The target is a 2Fe-2S iron-sulfur cluster binding domain-containing protein from Sphingomonadales.

Target sequence: MTAPPADFVVRLARSGATVAVGPADTILRALARAGVHIPHNCTAGICGICETRVLAGEPLHRDQIIDRCTTGARHRIMPCCSRSRSAELVLDL

Starting minibinder: LSRKEKIERFILLMTILPVLEGERDKFSLKEIASIYRRLAKKLKISRREVREINKEVDMEREMRELRSKYSDKEIKEFYLNRAKEILGLN

Backbone model:
Amino acid sequence: MTAPPADFVVRLARSGATVAVGPADTILRALARAGVHIPHNCTAGICGICETRVLAGEPLHRDQIIDRCTTGARHRIMPCCSRSRSAELVLDL
Amino acid sequence: LSRKEKIERFILLMTILPVLEGERDKFSLKEIASIYRRLAKKLKISRREVREINKEVDMEREMRELRSKYSDKEIKEFYLNRAKEILGLN
């Protein structure tokens, strides 16, 4: 498959698999197409059901939950709406 | 609170949320999130509990059953009124 341009890559720490996330996509949807299903509900960054632990990389937060000003923010992400500032984001999945 | 009551409040909260999201013409996402947090606080359901109970409740089935009995308009009116009651608004 010719890969479309990716905005960043997600690496799944538990399996070692990588999933490209395109500019028109979400982490949640890209993972779902690769067979990795994160619990979710609102998909708008409100309920927090999708919260996932970040092991490496720099998340770009777009949710309504995480206080960006804390050092803990780099270890959390809402994959339904948030993205990555780094080329790779490593998730505890 | 009993486990049964916590589950009932979870279902209520998760039913109200999509109704609030449908009000994006009137409320920003930030405002909807603020309303959601106030509701969760009044219902005494933490974010941790939301995640844990979500594993045990089939919300897709709950919503399907609700929509089989009531129109979208009826659901919207009822659950917006319920949200106002929980928050102490009139």
């Amino acid at each position: 498959m010719t890969a479309p341009p990716a905005d960043f890559v997600v690496r799944l720490a538990r399996s070692g698999a990588t999933v490209a996330v395109g500019p028109a996509d979400t982490i949640l949807r890209a993972l779902a197409r690769a067979g990795v299903h994160i619990p979710h509900n609102c998909t708008a960054g409100i309920c927090g059901i999708c919260e996932t632990r970040v092991l490496a990389g720099e998340p770009l937060h777009r949710d309504q939950i995480i206080d960006r000003c804390t050092t803990g923010a780099r270890h959390r992400i809402m994959p339904c709406c948030s993205r990555s500032r780094s080329a790779e984001l490593v998730l505890d999945l | 609170l009993s486990r049964k009551e916590k589950i009932e409040r979870f279902i209520l909260l998760m039913t109200i949320l999509p109704v609030l999201e449908g009000e994006r013409d009137k409320f920003s996402l930030k405002e909807i999130a603020s309303i959601y947090r106030r509701l969760a606080k009044k219902l005494k359901i933490s974010r941790r509990e939301v995640r844990e109970i979500n594993k045990e409740v089939d919300m897709e089935r709950e919503m399907r059953e609700l929509r089989s009995k009531y129109s979208d308009k009826e659901i919207k009116e009822f659950y917006l009124n319920r949200a106002k009651e929980i928050l102490g608004l009139n």

All structures and binding effects described here come from computation, not from experiment.

The first parent, or best design so far, is the starting binder. Its Met14, in helix 1, rests against target Asn41, and its Leu29, in helix 2, against target Ile46. Should M14W with L29G be considered a gain-of-binding mutant?

Result: No, it is predicted to lose much of its binding, and no reliable complex emerges. Tryptophan may crowd the target loop, while glycine removes a hydrophobic contact and tends to weaken helices. Either could be responsible.

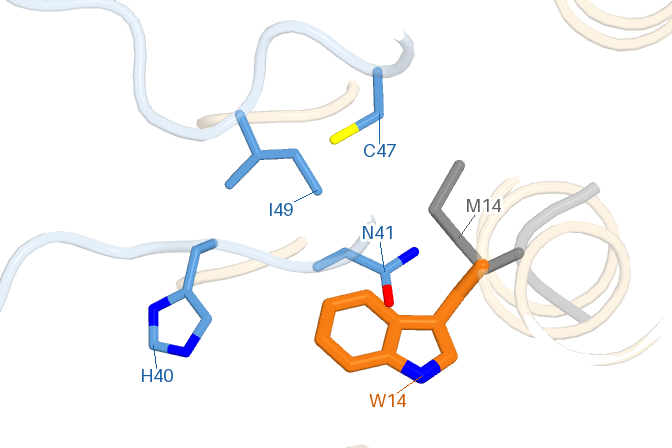
M14W near target His40, Asn41, Cys47 and Ile49, with the old side chain gray, the new one orange and target residues blue. Dashes in these pictures mark polar contacts in a single prediction; some don't hold up in repeat predictions, and the text doesn't count them.

Binder Glu21, in helix 1, grazes target Cys42 and Ala44, while Tyr36, in helix 2, lies against target Ile46 and Cys47. Does E21F with Y36V bind at least as well as the parent?

Result: No, it falls far short in the prediction. Phe21 settles against target Cys42, Ala44 and Ile46, but Val36 only brushes Ile46. Losing the tyrosine ring plausibly costs more than the phenylalanine adds.

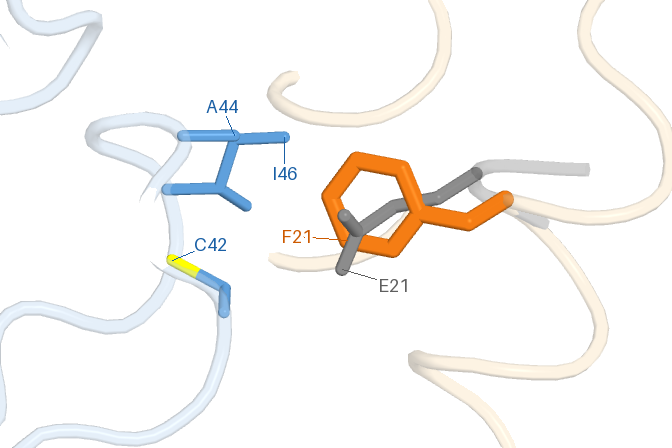
E21F beside target Cys42, Ala44 and Ile46.

Binder Met14 meets target Asn41, whereas Arg24 sits in a loop without lasting target contact. Is M14R with R24K a tighter or a looser binder than the parent?

Result: Much looser, as computed, with no dependable placement on the target. Lysine keeps the loop's charge, so suspicion falls on putting a charged group where nonpolar methionine sat.

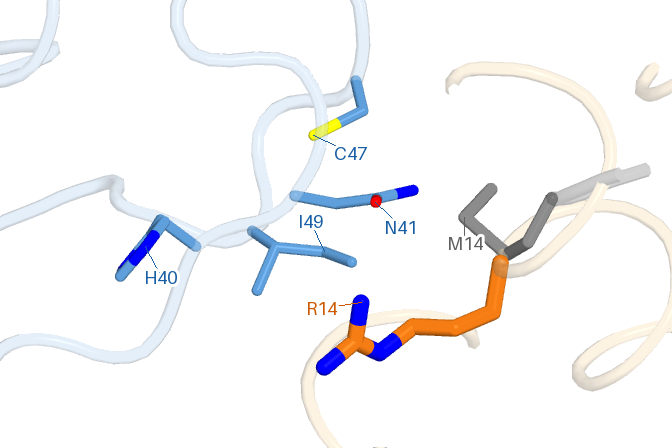
M14R with target His40, Asn41, Cys47 and Ile49.

Binder Leu12, in helix 1, makes no regular target contact, and Val50, in helix 3, leans on target Ile49. What is the effect of L12E with V50N on binding?

Result: Strongly negative, by prediction. Glu12 stays out of the interface and Asn50 hardly reaches Ile49, although binder Arg47 gains contact with target Gly48. Polar asparagine is probably a poor partner for isoleucine, and glutamate might disturb the binder's own fold.

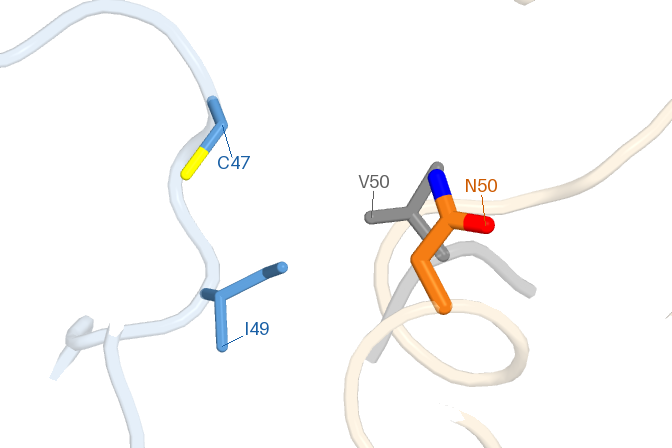
V50N next to target Cys47 and Ile49.

Binder Leu29 touches target Ile46. Binder Arg47, in helix 3, lies along target Ile65, close to the similarly charged target Arg76. Can L29Y with R47V be ordered without fear of losing binding?

Result: No, binding is expected to drop sharply, and the complex cannot be placed with confidence. Any relief of charge repulsion is not enough. Valine may be too short to reach Ile65, or tyrosine too bulky beside Ile46.

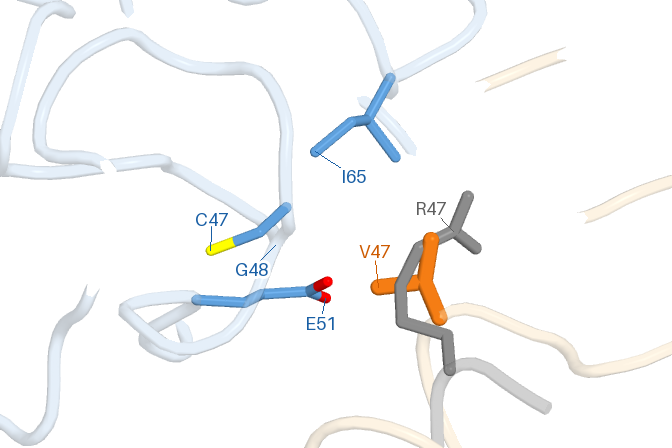
R47V with target Cys47, Gly48, Glu51 and Ile65.

Binder Lys30, in helix 2, just brushes target Gln64, and Met59, in helix 4, does the same to target Asn41. Is K30R with M59Y a gain-of-binding mutant?

Result: No, a large loss is predicted. Both new side chains remain marginal. Binder Met14 adds a backbone hydrogen bond with target Asn41 and contact with Ile49, and binder Leu17 reaches target Cys47. These contacts do not explain the loss.

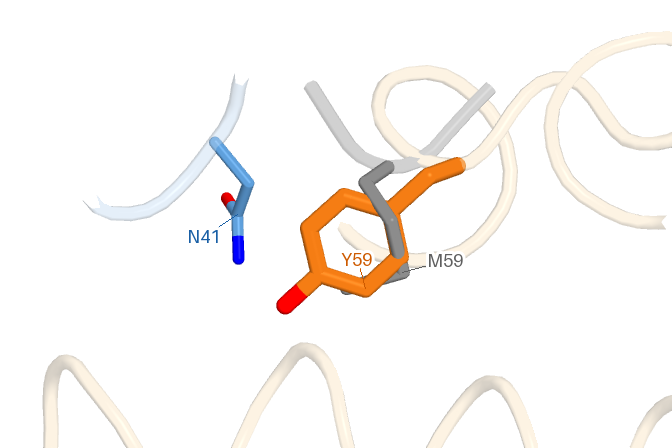
M59Y beside target Asn41.

Binder Met14 rests on target Asn41, while Arg64, in helix 4, has no consistent target partner. Does M14Q with R64K clear the bar set by the parent?

Result: No, its computed binding falls well short. Lys64 makes no lasting contact either, and Gln14 only skims target Asn41, Cys47 and Ile49. Glutamine resembles methionine in size, which suggests that nonpolar character matters here.

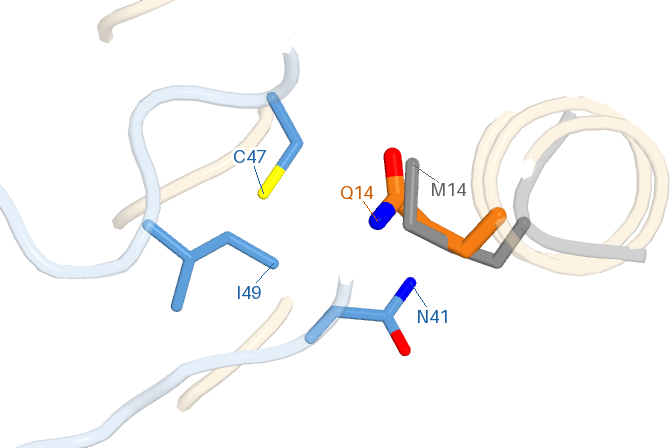
M14Q among target Asn41, Cys47 and Ile49.

Binder Arg24 lies outside the interface, and Tyr36 covers target Ile46 and Cys47. Relative to the parent, is R24G with Y36I tighter or looser?

Result: Far looser in the model, with no trustworthy bound arrangement. Isoleucine is hydrophobic but, like valine, probably cannot replace the ring's broad surface. Glycine may also make the loop more flexible.

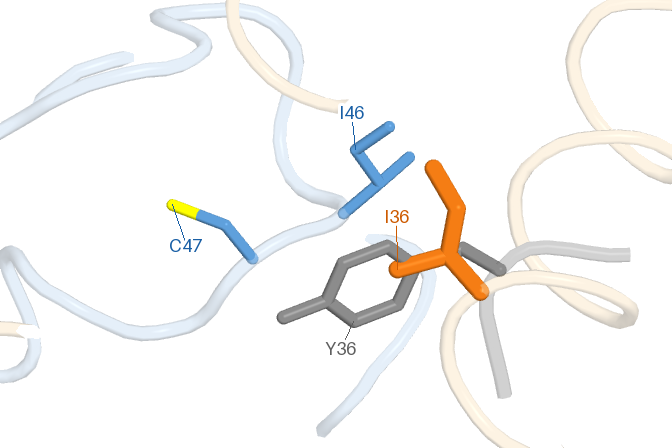
Y36I near target Ile46 and Cys47.

Binder Tyr36 sits against target Ile46 and Cys47, and binder Arg47 against target Ile65, near Arg76. What do Y36R and R47K do to binding?

Result: Negative, and the predicted effect is large. No convincing complex forms. Lysine retains the charge at position 47, so the likelier problem is a charged arginine on the nonpolar patch that tyrosine covered.

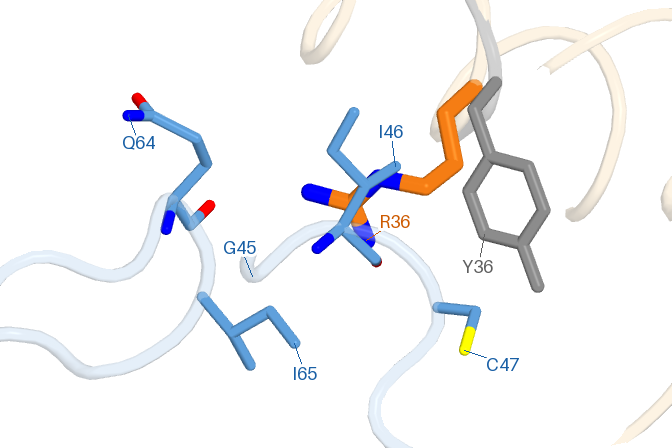
Y36R laid onto the parent's pose, with target Gly45, Ile46, Cys47, Gln64 and Ile65.

Binder Arg24 makes no sustained contact, and Lys30 scarcely meets target Gln64. Is R24F with K30L safe to order without losing binding?

Result: No, predicted binding falls steeply and the binder's position becomes uncertain. The parent's contacts offer little explanation, though replacing charged residues with greasy ones could affect the fold.

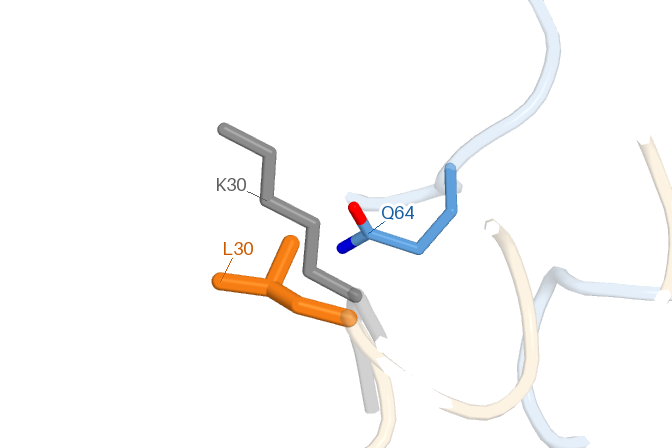
K30L beside target Gln64.

Binder Pro18, in helix 1, has no regular target contact, and Leu29 rests on target Ile46. Does P18R with L29I count as a gain-of-binding mutant?

Result: Yes, it is predicted to gain binding, and it becomes the parent. Arg18 hydrogen-bonds to target Asn41, and Ile29 lies against target Gln64. Removing proline may also steady the helix, while isoleucine keeps position 29 aliphatic and similar in size. Neither mutation can be credited alone.

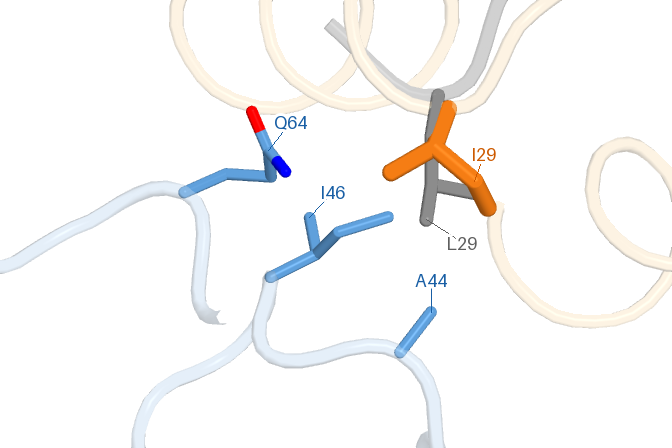
L29I with target Ala44, Ile46 and Gln64.

In this parent, binder Leu17, in helix 1, contacts target Cys42 and Ile46, and Ile29 contacts target Gln64. Does L17I with I29E at least match the parent?

Result: No, it is computed to fall far below, with no reliable docked position. Isoleucine branches closer to the backbone than leucine and may fit poorly at 17, while glutamate brings charge to a position that seems to prefer hydrocarbon.

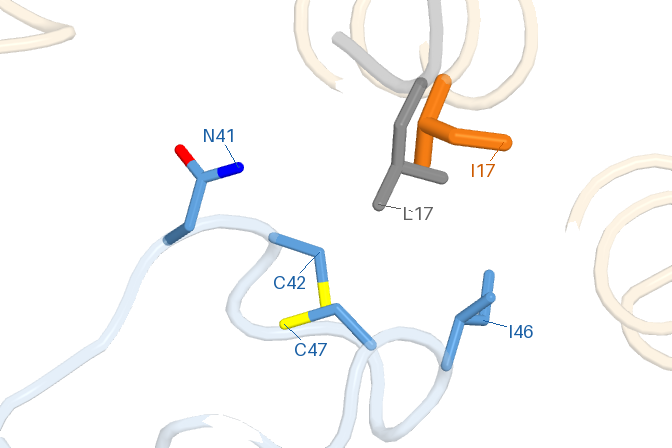
L17I among target Asn41, Cys42, Ile46 and Cys47.

Binder Glu21 now rests against target Cys42, while Lys30 only grazes target Gln64. Is E21R with K30L tighter or looser than the parent?

Result: Much looser, by prediction, and no clear binding mode appears. A long, positive arginine may not suit the surface around Cys42. However, K30L also appeared in an earlier losing mutant, so it could be the cause.

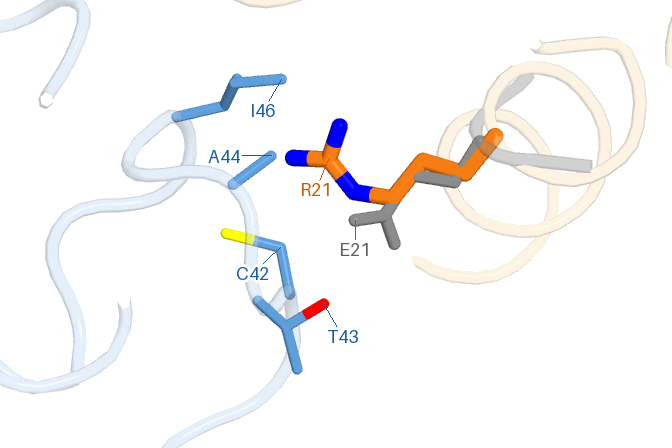
E21R laid onto the parent's pose, with target Cys42, Thr43, Ala44 and Ile46.

Binder Glu21 again starts against target Cys42, and Lys30 at the fringe of target Gln64. What is the effect of E21L with K30Y on binding?

Result: Positive, as predicted, and this mutant becomes the parent, keeping P18R and L29I. Leu21 covers target Cys42 and Ala44, and Tyr30 lies against Gln64. Binder Met14 also gains target Cys47, and Met59 closes on target Asn41. Leucine plausibly suits those small, nonpolar target residues, and a flat ring may cover glutamine better than lysine, arginine or leucine does. Their separate contributions are unknown.

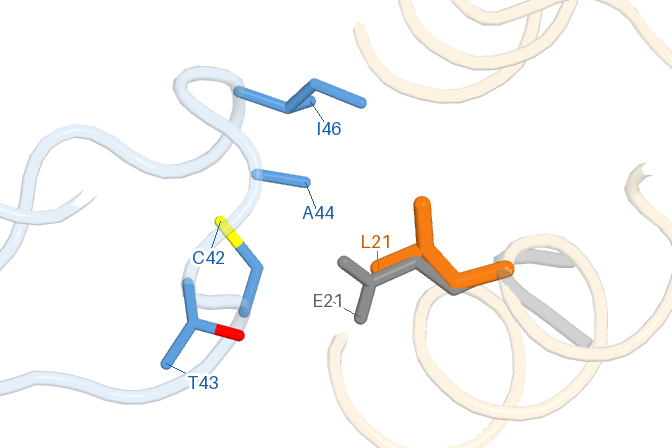
E21L beside target Cys42, Thr43, Ala44 and Ile46.

Binder Met14 now touches target Asn41 and Cys47, and Leu17 touches target Cys42 and Ile46. Can M14Q with L17Y be ordered without worrying about binding?

Result: No, a large drop is expected, and the model finds no credible complex. Glutamine again makes position 14 polar, and tyrosine may be too large for the space leucine fills.

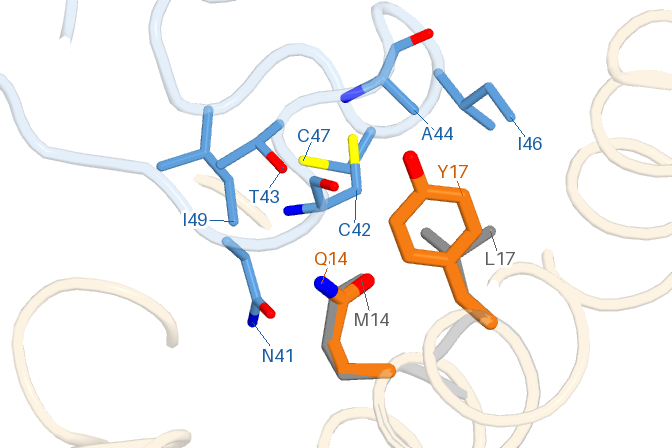
L17Y and M14Q laid onto the parent's pose, with target Asn41, Cys42, Thr43, Ala44, Ile46, Cys47 and Ile49.

Binder Leu17 meets target Cys42 and Ile46, and Ile32, in helix 2, also presses on Ile46. Should L17F with I32W be considered a gain-of-binding mutant?

Result: No, it suffers a large predicted loss. Phe17 keeps no lasting contact, and Trp32 only skims Ile46. Binder Met14 loses target Cys47, and binder Arg37 loses its hydrogen bond to the target Gln64 backbone. Binder Arg18 leans on target Asn41, while binder Arg47 leaves target Arg76 and hydrogen-bonds to the Ile46 backbone. The larger rings seem to push the interface out of register.

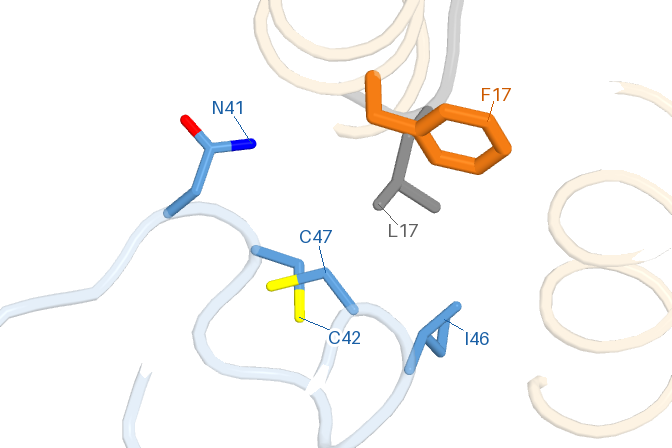
L17F near target Asn41, Cys42, Ile46 and Cys47.

Binder Phe10, in helix 1, lightly touches target Asn41 and Ile49, and Tyr36 lies on target Ile46 and Cys47. Does F10T with Y36H bind at least as well as the parent?

Result: No, it falls far short in the prediction. Thr10 drops out of contact, His36 keeps Ile46 but not Cys47, and binder Met59 loses its hold on target Asn41. Both replacements are smaller and more polar, probably leaving the target less well covered.

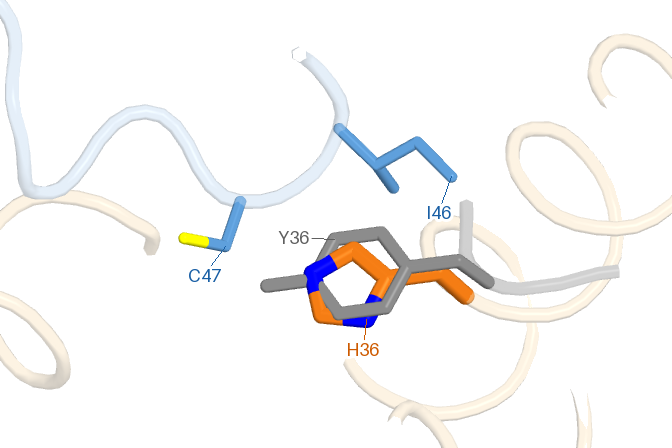
Y36H beside target Ile46 and Cys47.

The best design overall carries P18R, E21L, L29I and K30Y. It is predicted to bind better than the start, with a confidently modelled interface.

Final sequence: LSRKEKIERFILLMTILRVLLGERDKFSIYEIASIYRRLAKKLKISRREVREINKEVDMEREMRELRSKYSDKEIKEFYLNRAKEILGLN

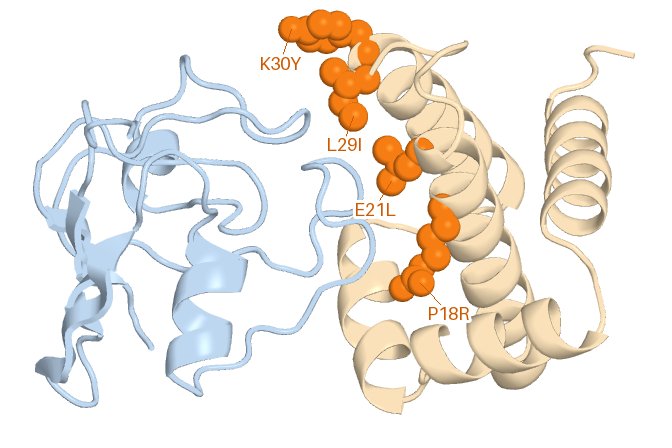
The whole final complex, with the target pale blue, the binder pale orange and side chains that differ from the start as orange spheres.

The predictions favor a close, largely nonpolar fit around the target's loops, though every mutation was paired, so individual preferences remain inferences. Target Ile46 is central, surrounded by binder Leu17, Ile29, Ile32, Ala33 and Tyr36. Medium aliphatic side chains suit 17, 29 and 32, with leucine specifically at 17. Position 36 favors tyrosine, which also reaches target Cys47. Binder Met14 supplies flexible nonpolar contact with target Asn41 and Cys47, and Leu21 covers target Cys42 and Ala44.

Around this core, the predictions favor a hydrogen-bond donor such as Arg18 toward target Asn41, with Met59 alongside. At target Gln64, they favor the ring of binder Tyr30 and the hydrogen bond from Arg37 to its backbone. Binder Arg47 remains on target Ile65 despite the nearby Arg76, and binder Val50, Arg51 and Asn54 cover target Ile49, with position 50 best kept nonpolar.

The changes to avoid, by these predictions, are polar or oversized side chains at 14, rings at 17 or 32, glycine, tyrosine or glutamate at 29, leucine at 30, and smaller or charged replacements for Tyr36.